The target, an AsnC/Lrp ligand-binding domain protein from TACK group archaea, poses a mixed chemical problem. Its strands expose aromatic and aliphatic side chains beside charged ones, so a binder must cover greasy surface without stranding polar groups.

Target: MESYLLLECSSGSVWKVANTIIEIEGVKMAHVVTGNYDVIAFAEFSNIDELTSIIQKVQSLKGVQKTQTAVAMPKQNL

Starting 81-residue minibinder: GKTTPLRAIRPEENGFIAPILFMKDEDKGTYLAYVLYRPKKGEKYKAGDSALTIVTAKTEAELEAKAKEVYEKAKAEWLAQ

Backbone model:
């Protein structure tokens, strides 16, 4: 199971958040962006409890103000 | 402005993985997608090592077509390494 994580971060923290979040087990990609979000990440997990654990770790990072998840639909390609 | 996630997918072919997030731009009434992938084979992934392409369109169908074009180009470049 996979999900996008969409983060709003405090001013001046986006690169520190991005560099820290990539080290969380399950987080496979992270990128600093512009617009309504500041950092996006992509995570893999086996069950909902693992996703909850990832979200809790992300929310506890200094500079993370808000998180939103978008769980990927399984077995979908372009 | 406000964006709303619509759908997330993770196309994968021959080891190339490119998560795509489709969103609606509520203020403009248009659509956008993030196409995120690892640009280099076999390296440990760091935040600065990702590649992100953002595409926009007036319709979901046009957005899906643009996202597919980005995905296919990124995949081809990745496979050619």
């Amino acid at each position: 199971m996979e999900s996008y994580l969409l983060l709003e971060c405090s001013s001046g923290s986006v690169w520190k958040v991005a560099n820290t979040i990539i080290e969380i087990e399950g987080v496979k990609m992270a990128h600093v962006v512009t617009g309504n979000y500041d950092v996006i990440a992509f995570a893999e997990f086996s069950n909902i409890d693992e996703l909850t654990s990832i979200i809790q770790k992300v929310q506890s990072l200094k500079g993370v103000q808000k998180t939103q998840t978008a769980v990927a639909m399984p077995k979908q390609n372009l | 402005g406000k964006t709303t996630p619509l759908r997330a997918i993770r196309p994968e072919e021959n080891g190339f993985i490119a998560p795509i997030l489709f969103m609606k731009d509520e203020d403009k009434g248009t659509y956008l997608a993030y196409v995120l992938y690892r640009p280099k084979k076999g390296e440990k992934y760091k935040a600065g090592d990702s590649a992100l392409t953002i595409v926009t369109a007036k319709t979901e169908a046009e957005l899906e077509a643009k996202a597919k074009e980005v995905y296919e180009k990124a995949k081809a470049e990745w496979l050619a390494q």

All structures and binding effects here come from computation, not experiment. Each variant is made from, and compared with, the best design so far. Changed residues are the binder's; the partners they touch are the target's.

## Variant 1

Arg10 pairs with Glu2, Leu21 touches Tyr4 and Leu6, and Tyr37 grazes Met29. Are arginine 10 to lysine, leucine 21 to methionine and tyrosine 37 to leucine tolerated?

Prediction: No, affinity is lost. No reliable complex emerges to show why.

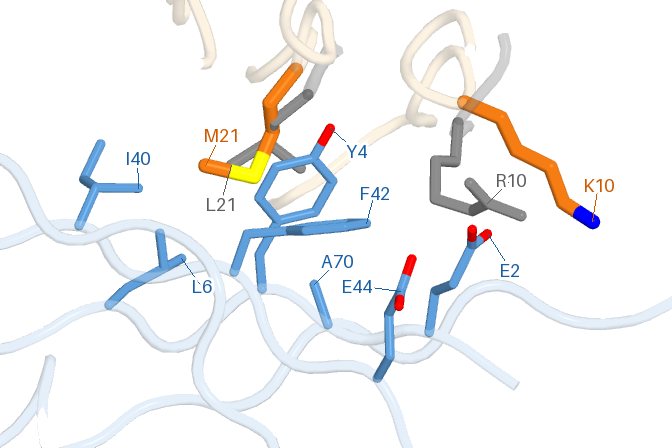
Arginine 10 to lysine and leucine 21 to methionine near Glu2 and Tyr4, with old side chains gray, new ones orange and target residues blue. Dashes in these pictures mark polar contacts in a single prediction; the text goes by what most predictions agree on, which may be fewer bonds.

## Variant 2

Pro11 skims the target's tail, and Ser50 hydrogen-bonds to His31. Do proline 11 to glutamate and serine 50 to glutamine damage the interface?

Prediction: Yes, binding likely suffers. The geometry is uncertain, but glutamine may overreach His31.

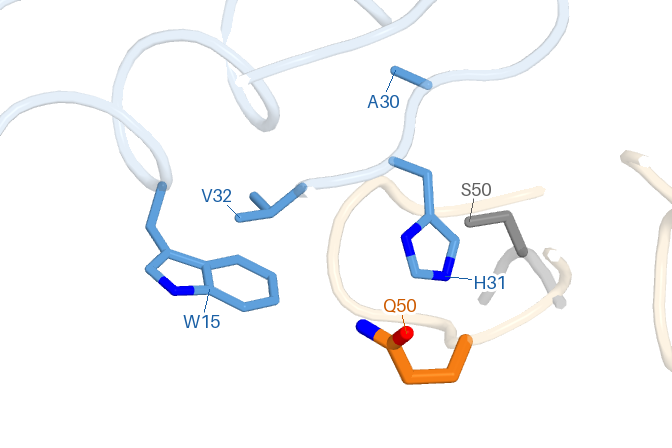
Serine 50 to glutamine near target His31, overlaid on the earlier pose.

## Variant 3

Thr3 hydrogen-bonds to Asn36, while Pro11 hardly reaches the tail. Does the variant with threonine 3 to aspartate and proline 11 to leucine lose affinity?

Prediction: No, it gains affinity, and both changes are kept. Asp3 preserves the bond, and Leu11 rests against Asn77 and Leu78, plausibly burying more nonpolar surface.

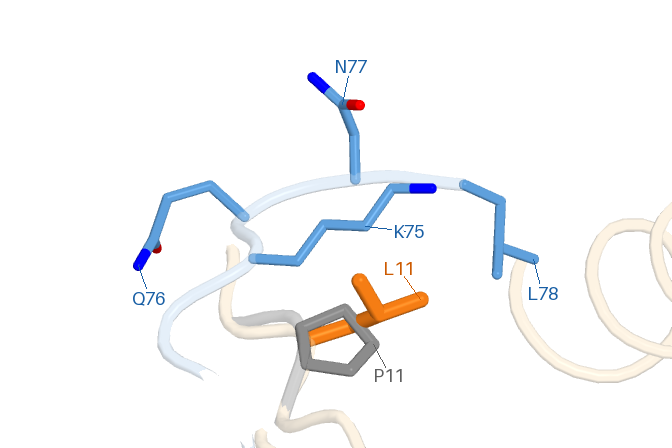
Proline 11 to leucine beside target Asn77 and Leu78.

## Variant 4

Asp3 bonds to Asn36, Ile17 touches Met29, and Leu52 covers His31, Val33 and Ile40. Do aspartate 3 to threonine, isoleucine 17 to threonine and leucine 52 to proline reduce binding?

Prediction: Yes, sharply. The binder cannot be placed reliably; proline may distort its loop.

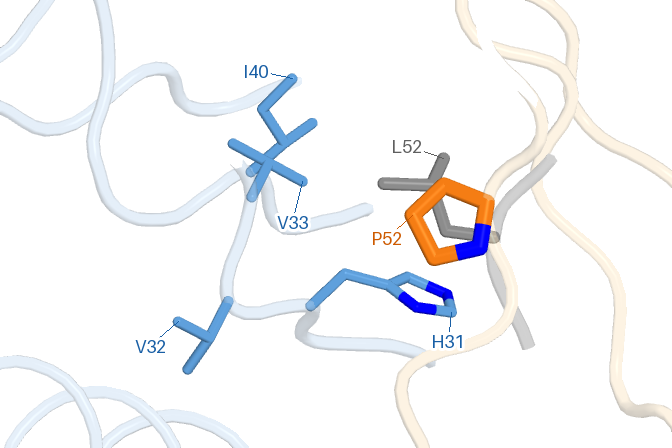
Leucine 52 to proline near target His31, Val33 and Ile40.

## Variant 5

Ile17 meets Met29, Pro19 nestles against Tyr4, Met29 and Phe42, and Leu21 touches Tyr4 and Leu6. With isoleucine 17 to valine, proline 19 to glutamate and leucine 21 to isoleucine, is binding stronger, weaker or unchanged?

Prediction: Much weaker. No dependable structure results, but burying a carboxylate in that greasy patch is probably costly.

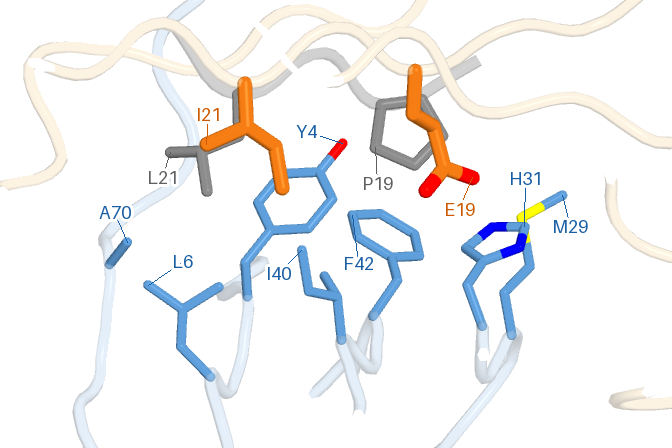
Proline 19 to glutamate and leucine 21 to isoleucine near target Tyr4 and Phe42.

## Variant 6

Pro5 touches Gln68, Arg7 lies near like-charged Lys75, and Arg10 pairs with Glu2 and Glu44. Are proline 5 to phenylalanine, arginine 7 to histidine and arginine 10 to tyrosine tolerated?

Prediction: No, affinity drops. The new contacts are uncertain, though tyrosine cannot replace the salt bridges.

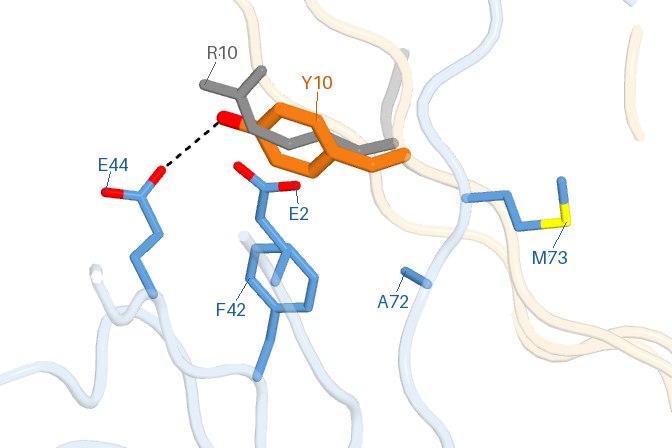
Arginine 10 to tyrosine near target Glu2 and Glu44.

## Variant 7

Glu12 has no stable partner, Ala51 grazes His31, and Glu64 grazes Leu78. Do glutamate 12 to lysine, alanine 51 to glutamate and glutamate 64 to isoleucine damage the interface?

Prediction: No, binding likely benefits greatly, and all three carry forward. The new residues only brush the target, while binder Arg10 gains contact with Pro74. These small shifts do not explain so large a gain.

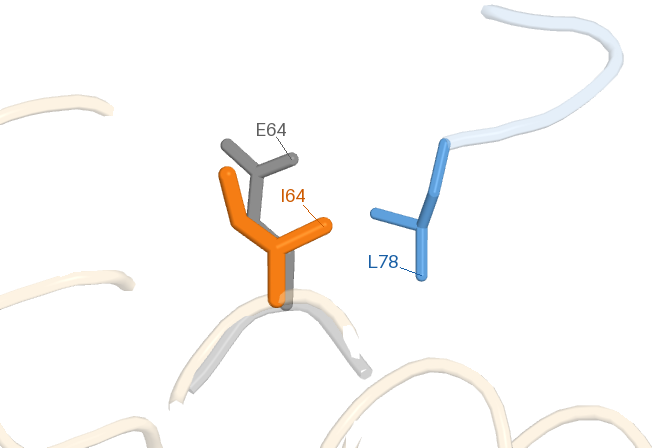
Glutamate 64 to isoleucine beside target Leu78.

## Variant 8

Ala8 lies against Ala70 and Ala72, Arg10 pairs with Glu2, and Lys68 touches Leu78. Do alanine 8 to tyrosine, arginine 10 to glutamine and lysine 68 to tyrosine cost affinity?

Prediction: Yes, a great deal. Tyr8 reaches Tyr4 and Phe42, but Tyr68 leaves Leu78, and Gln10 loses the salt bridge and backbone bonds to Met73 and Lys75. Those losses probably outweigh the added packing.

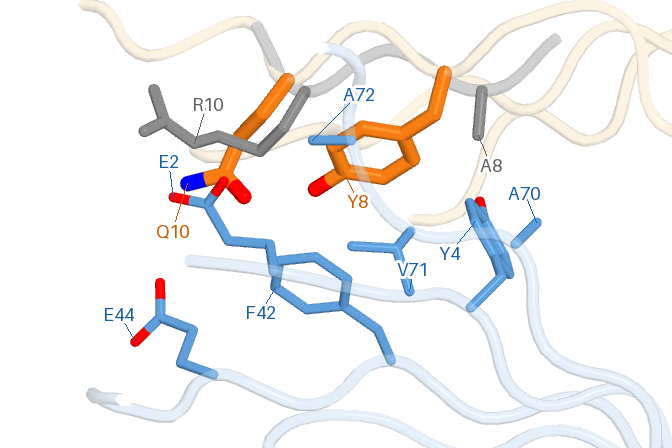
Alanine 8 to tyrosine and arginine 10 to glutamine near target Glu2 and Phe42.

## Variant 9

Pro5 now only skims Leu6, Tyr37 and Gln68, Arg38 leans on Met29, and Thr53 has no steady partner. Do proline 5 to isoleucine, arginine 38 to asparagine and threonine 53 to valine reduce binding?

Prediction: No, they increase it and are retained. Ile5 settles against Leu6, although Asn38 scarcely reaches Met29. Isoleucine and valine may also suit their strands.

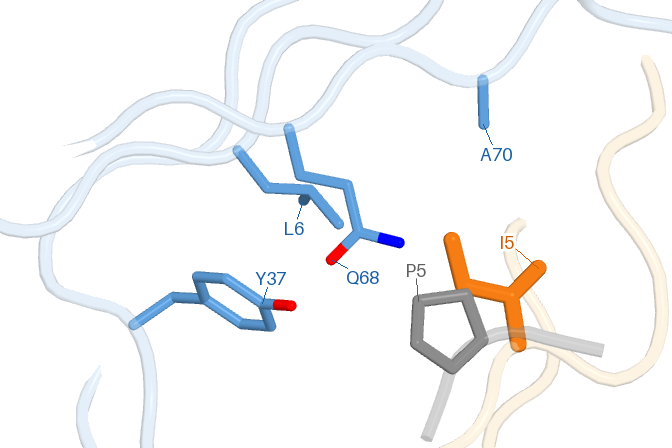
Proline 5 to isoleucine near target Leu6 and Gln68.

## Variant 10

Pro19 sits on Tyr4, Met29 and Phe42, and Tyr34 on Val33 and Ile40. Do proline 19 to histidine and tyrosine 34 to leucine leave binding stronger, weaker or unchanged?

Prediction: Much weaker. No trustworthy arrangement appears; histidine may fit poorly where compact proline sat.

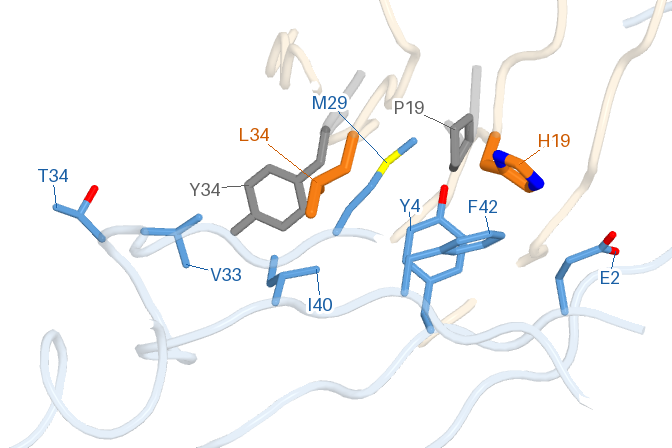
Proline 19 to histidine and tyrosine 34 to leucine near target Phe42 and Ile40.

## Variant 11

Arg10 pairs with Glu2, Pro19 covers the Tyr4 patch, and Ala47 touches Ile22. Are arginine 10 to serine, proline 19 to arginine and alanine 47 to isoleucine tolerated?

Prediction: No, affinity falls steeply. Ser10 hydrogen-bonds to Glu2, and Arg19 bridges to Glu2 and Glu44 but gives up packing against Tyr4 and Met29. Relocating the charge apparently cannot compensate.

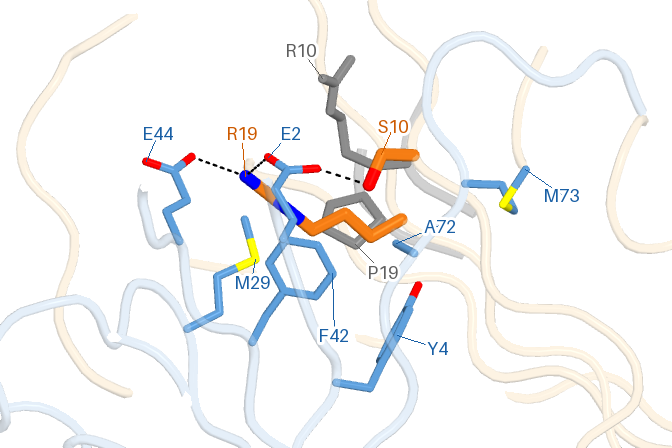
Arginine 10 to serine and proline 19 to arginine near target Glu2 and Glu44.

## Variant 12

Arg10 forms its Glu2 salt bridge, and Ser50 bonds to His31. Do arginine 10 to leucine and serine 50 to isoleucine damage the interface?

Prediction: Yes, binding likely suffers badly. Leu10 still touches Glu2 and Phe42, and Ile50 touches Met29, but both polar links vanish, suggesting that packing alone is insufficient.

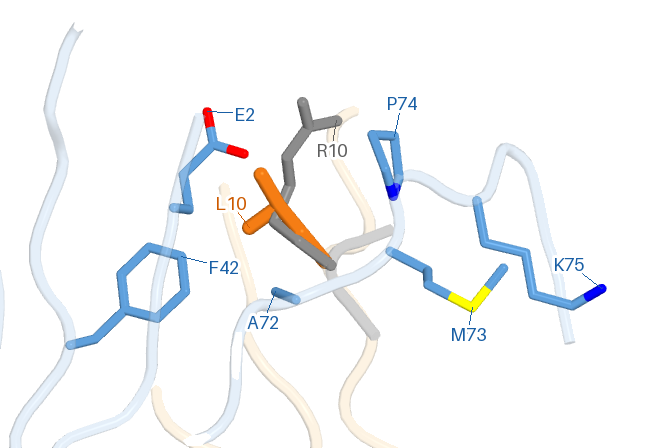
Arginine 10 to leucine near target Glu2 and Phe42.

## Variant 13

Ala47 touches Ile22, while Ser50 and Leu52 meet His31. Does the variant with alanine 47 to proline, serine 50 to asparagine and leucine 52 to alanine lose affinity?

Prediction: No, it gains affinity and becomes the best design so far. Pro47 contacts Trp15, Ala18, Asn19 and Ile22, Asn50 keeps the His31 hydrogen bond, and Ala52 still touches that ring. Proline may stiffen the loop against the target's helix.

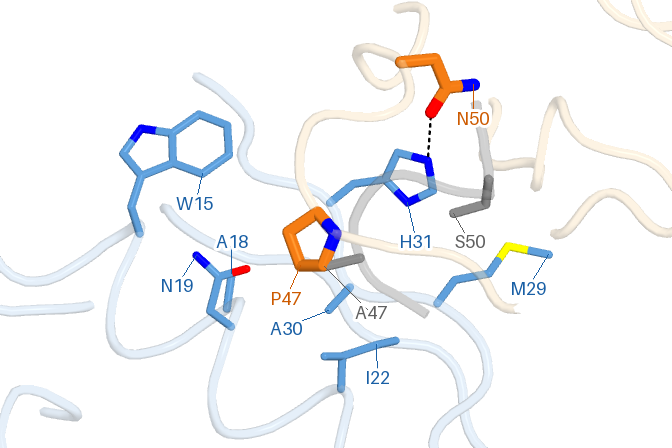
Alanine 47 to proline and serine 50 to asparagine near target Trp15 and His31.

## Variant 14

Gly1 grazes Asn36, Ala8 touches Tyr4, and Leu36 contacts Tyr4, His31 and Ile40. Do glycine 1 to serine, alanine 8 to asparagine and leucine 36 to tryptophan reduce binding?

Prediction: Yes, greatly. Ser1 bonds to Asn36, Asn8 bonds to Val71, and Trp36 adds Met29. However, binder Leu21 loses its Tyr4 bond and Leu6 contact, perhaps displaced by the extra bulk.

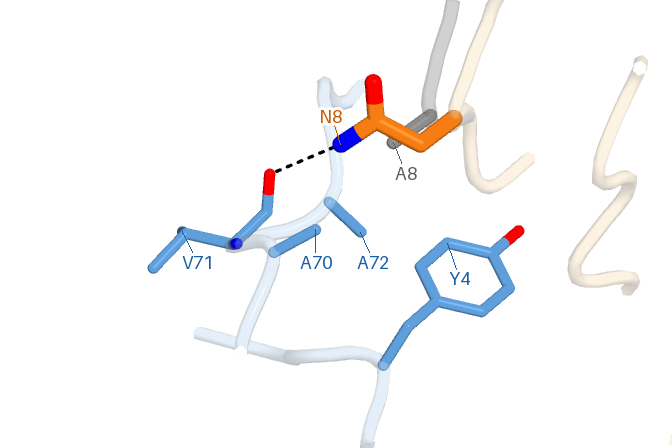
Alanine 8 to asparagine near target Tyr4 and Val71.

## Variant 15

Arg10 pairs with Glu2, Phe22 rests on Leu78, and Gly48 skims Trp15. With arginine 10 to lysine, phenylalanine 22 to asparagine and glycine 48 to aspartate, is binding stronger, weaker or unchanged?

Prediction: Much weaker. The complex is too uncertain to interpret, though both variants containing Lys10 lose, hinting that charge alone may not replace arginine.

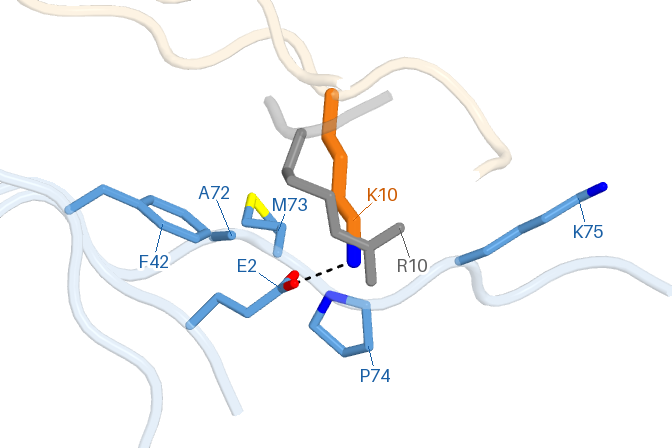
Arginine 10 to lysine near target Glu2 and Pro74.

## Variant 16

Tyr45 spans Met29, Ala30 and His31, Pro47 covers the target's helix, and Ile54 grazes Thr34. Are tyrosine 45 to glutamate, proline 47 to lysine and isoleucine 54 to lysine tolerated?

Prediction: No, affinity is lost. Glu45 finds no lasting partner and Lys47 retains only Ile22, so flexible charged chains seem poor substitutes for these rings.

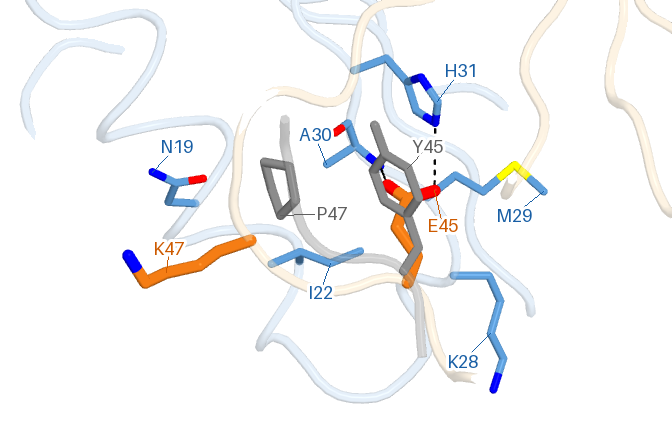
Proline 47 to lysine and tyrosine 45 to glutamate near target Ile22 and Met29, with the old binder overlaid on the new pose.

## Variant 17

Glu13 brushes Gln76, Tyr37 bonds through its backbone to His31, and Gly48 skims Trp15. Do glutamate 13 to glutamine, tyrosine 37 to alanine and glycine 48 to alanine damage the interface?

Prediction: Yes, likely severely. Gln13 bonds to Gln76 and Asn77, and Ala37 keeps the backbone bond, but binder Pro47 loses Trp15 and Asn19. Replacing glycine may reshape that loop.

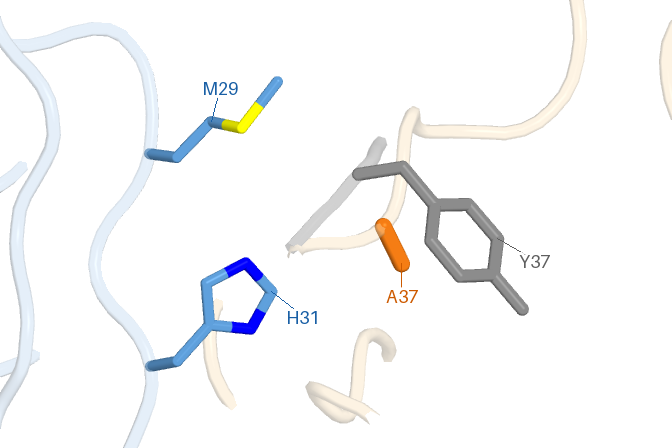
Tyrosine 37 to alanine near target Met29 and His31.

## Variant 18

Leu36 and Ala52 both touch His31, and Lys68 meets Leu78. Do leucine 36 to tyrosine, alanine 52 to glutamate and lysine 68 to arginine cost affinity?

Prediction: Yes, heavily. No convincing complex forms, so crowding around His31 is only a possible explanation.

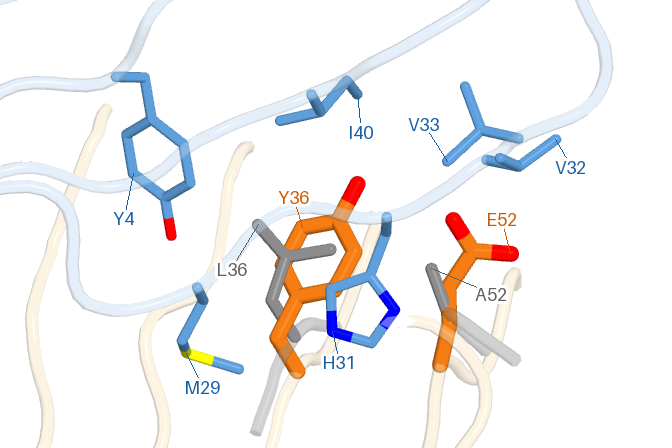
Leucine 36 to tyrosine and alanine 52 to glutamate near target His31 and Ile40.

## Variant 19

Glu13 brushes Gln76, Phe22 covers Leu78, and Ala52 touches His31. Do glutamate 13 to tyrosine, phenylalanine 22 to methionine and alanine 52 to glutamine reduce binding?

Prediction: Yes, they reduce it. Gln52 reaches Val33 and bonds to Thr34, but Tyr13 lacks a stable partner and Met22 hardly meets Leu78, possibly loosening the hold on the tail.

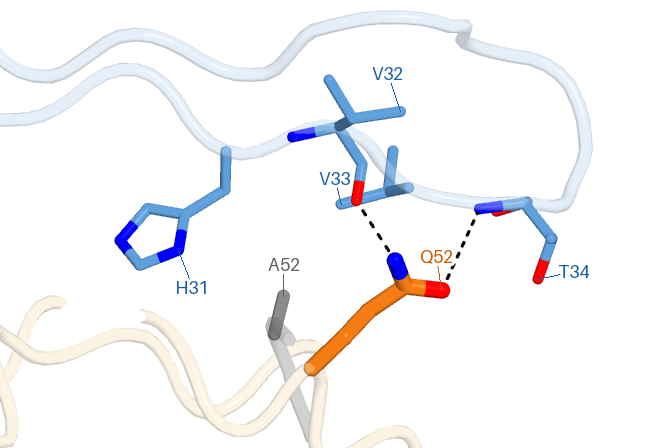
Alanine 52 to glutamine near target Val33 and Thr34.

## What this target wants

The best design overall is variant 13, which also carries the changes of variants 3, 7 and 9 and is predicted to bind far better than the start.

Final sequence: GKDTILRAIRLKENGFIAPILFMKDEDKGTYLAYVLYNPKKGEKYKPGDNEAVIVTAKTEAELIAKAKEVYEKAKAEWLAQ

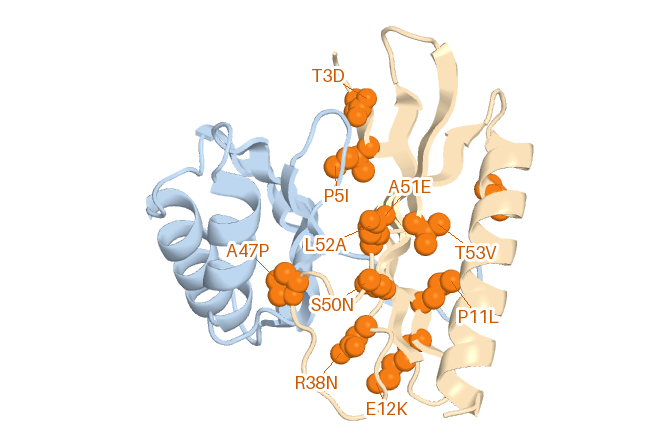
The final complex, with the target pale blue, the binder pale orange and side chains that differ from the start as orange spheres.

Because the changes come in groups, preferences at single positions are inferences. The predictions favor a binder strand whose residues 8, 10 and 12 make backbone bonds to target Met73 and Lys75. Arginine suits position 10, pairing with Glu2 while lying against Phe42; every variant replacing it fares worse.

On the target's sheet, they favor compact nonpolar binder residues (Ala8, Pro19, Leu21 and Leu36) around Tyr4, and a short hydrogen-bonding side chain at 50 for His31. Binder Tyr45 and Pro47 extend the cover from sheet to helix, while hydrophobic Leu11, Phe22 and Ile64 gather around target Leu78.

They disfavor charged or polar side chains at binder position 19, extra bulk at 8 and 36, and proline or long polar chains at 52. New contacts are no assurance of better predicted binding when they come at the expense of these central ones.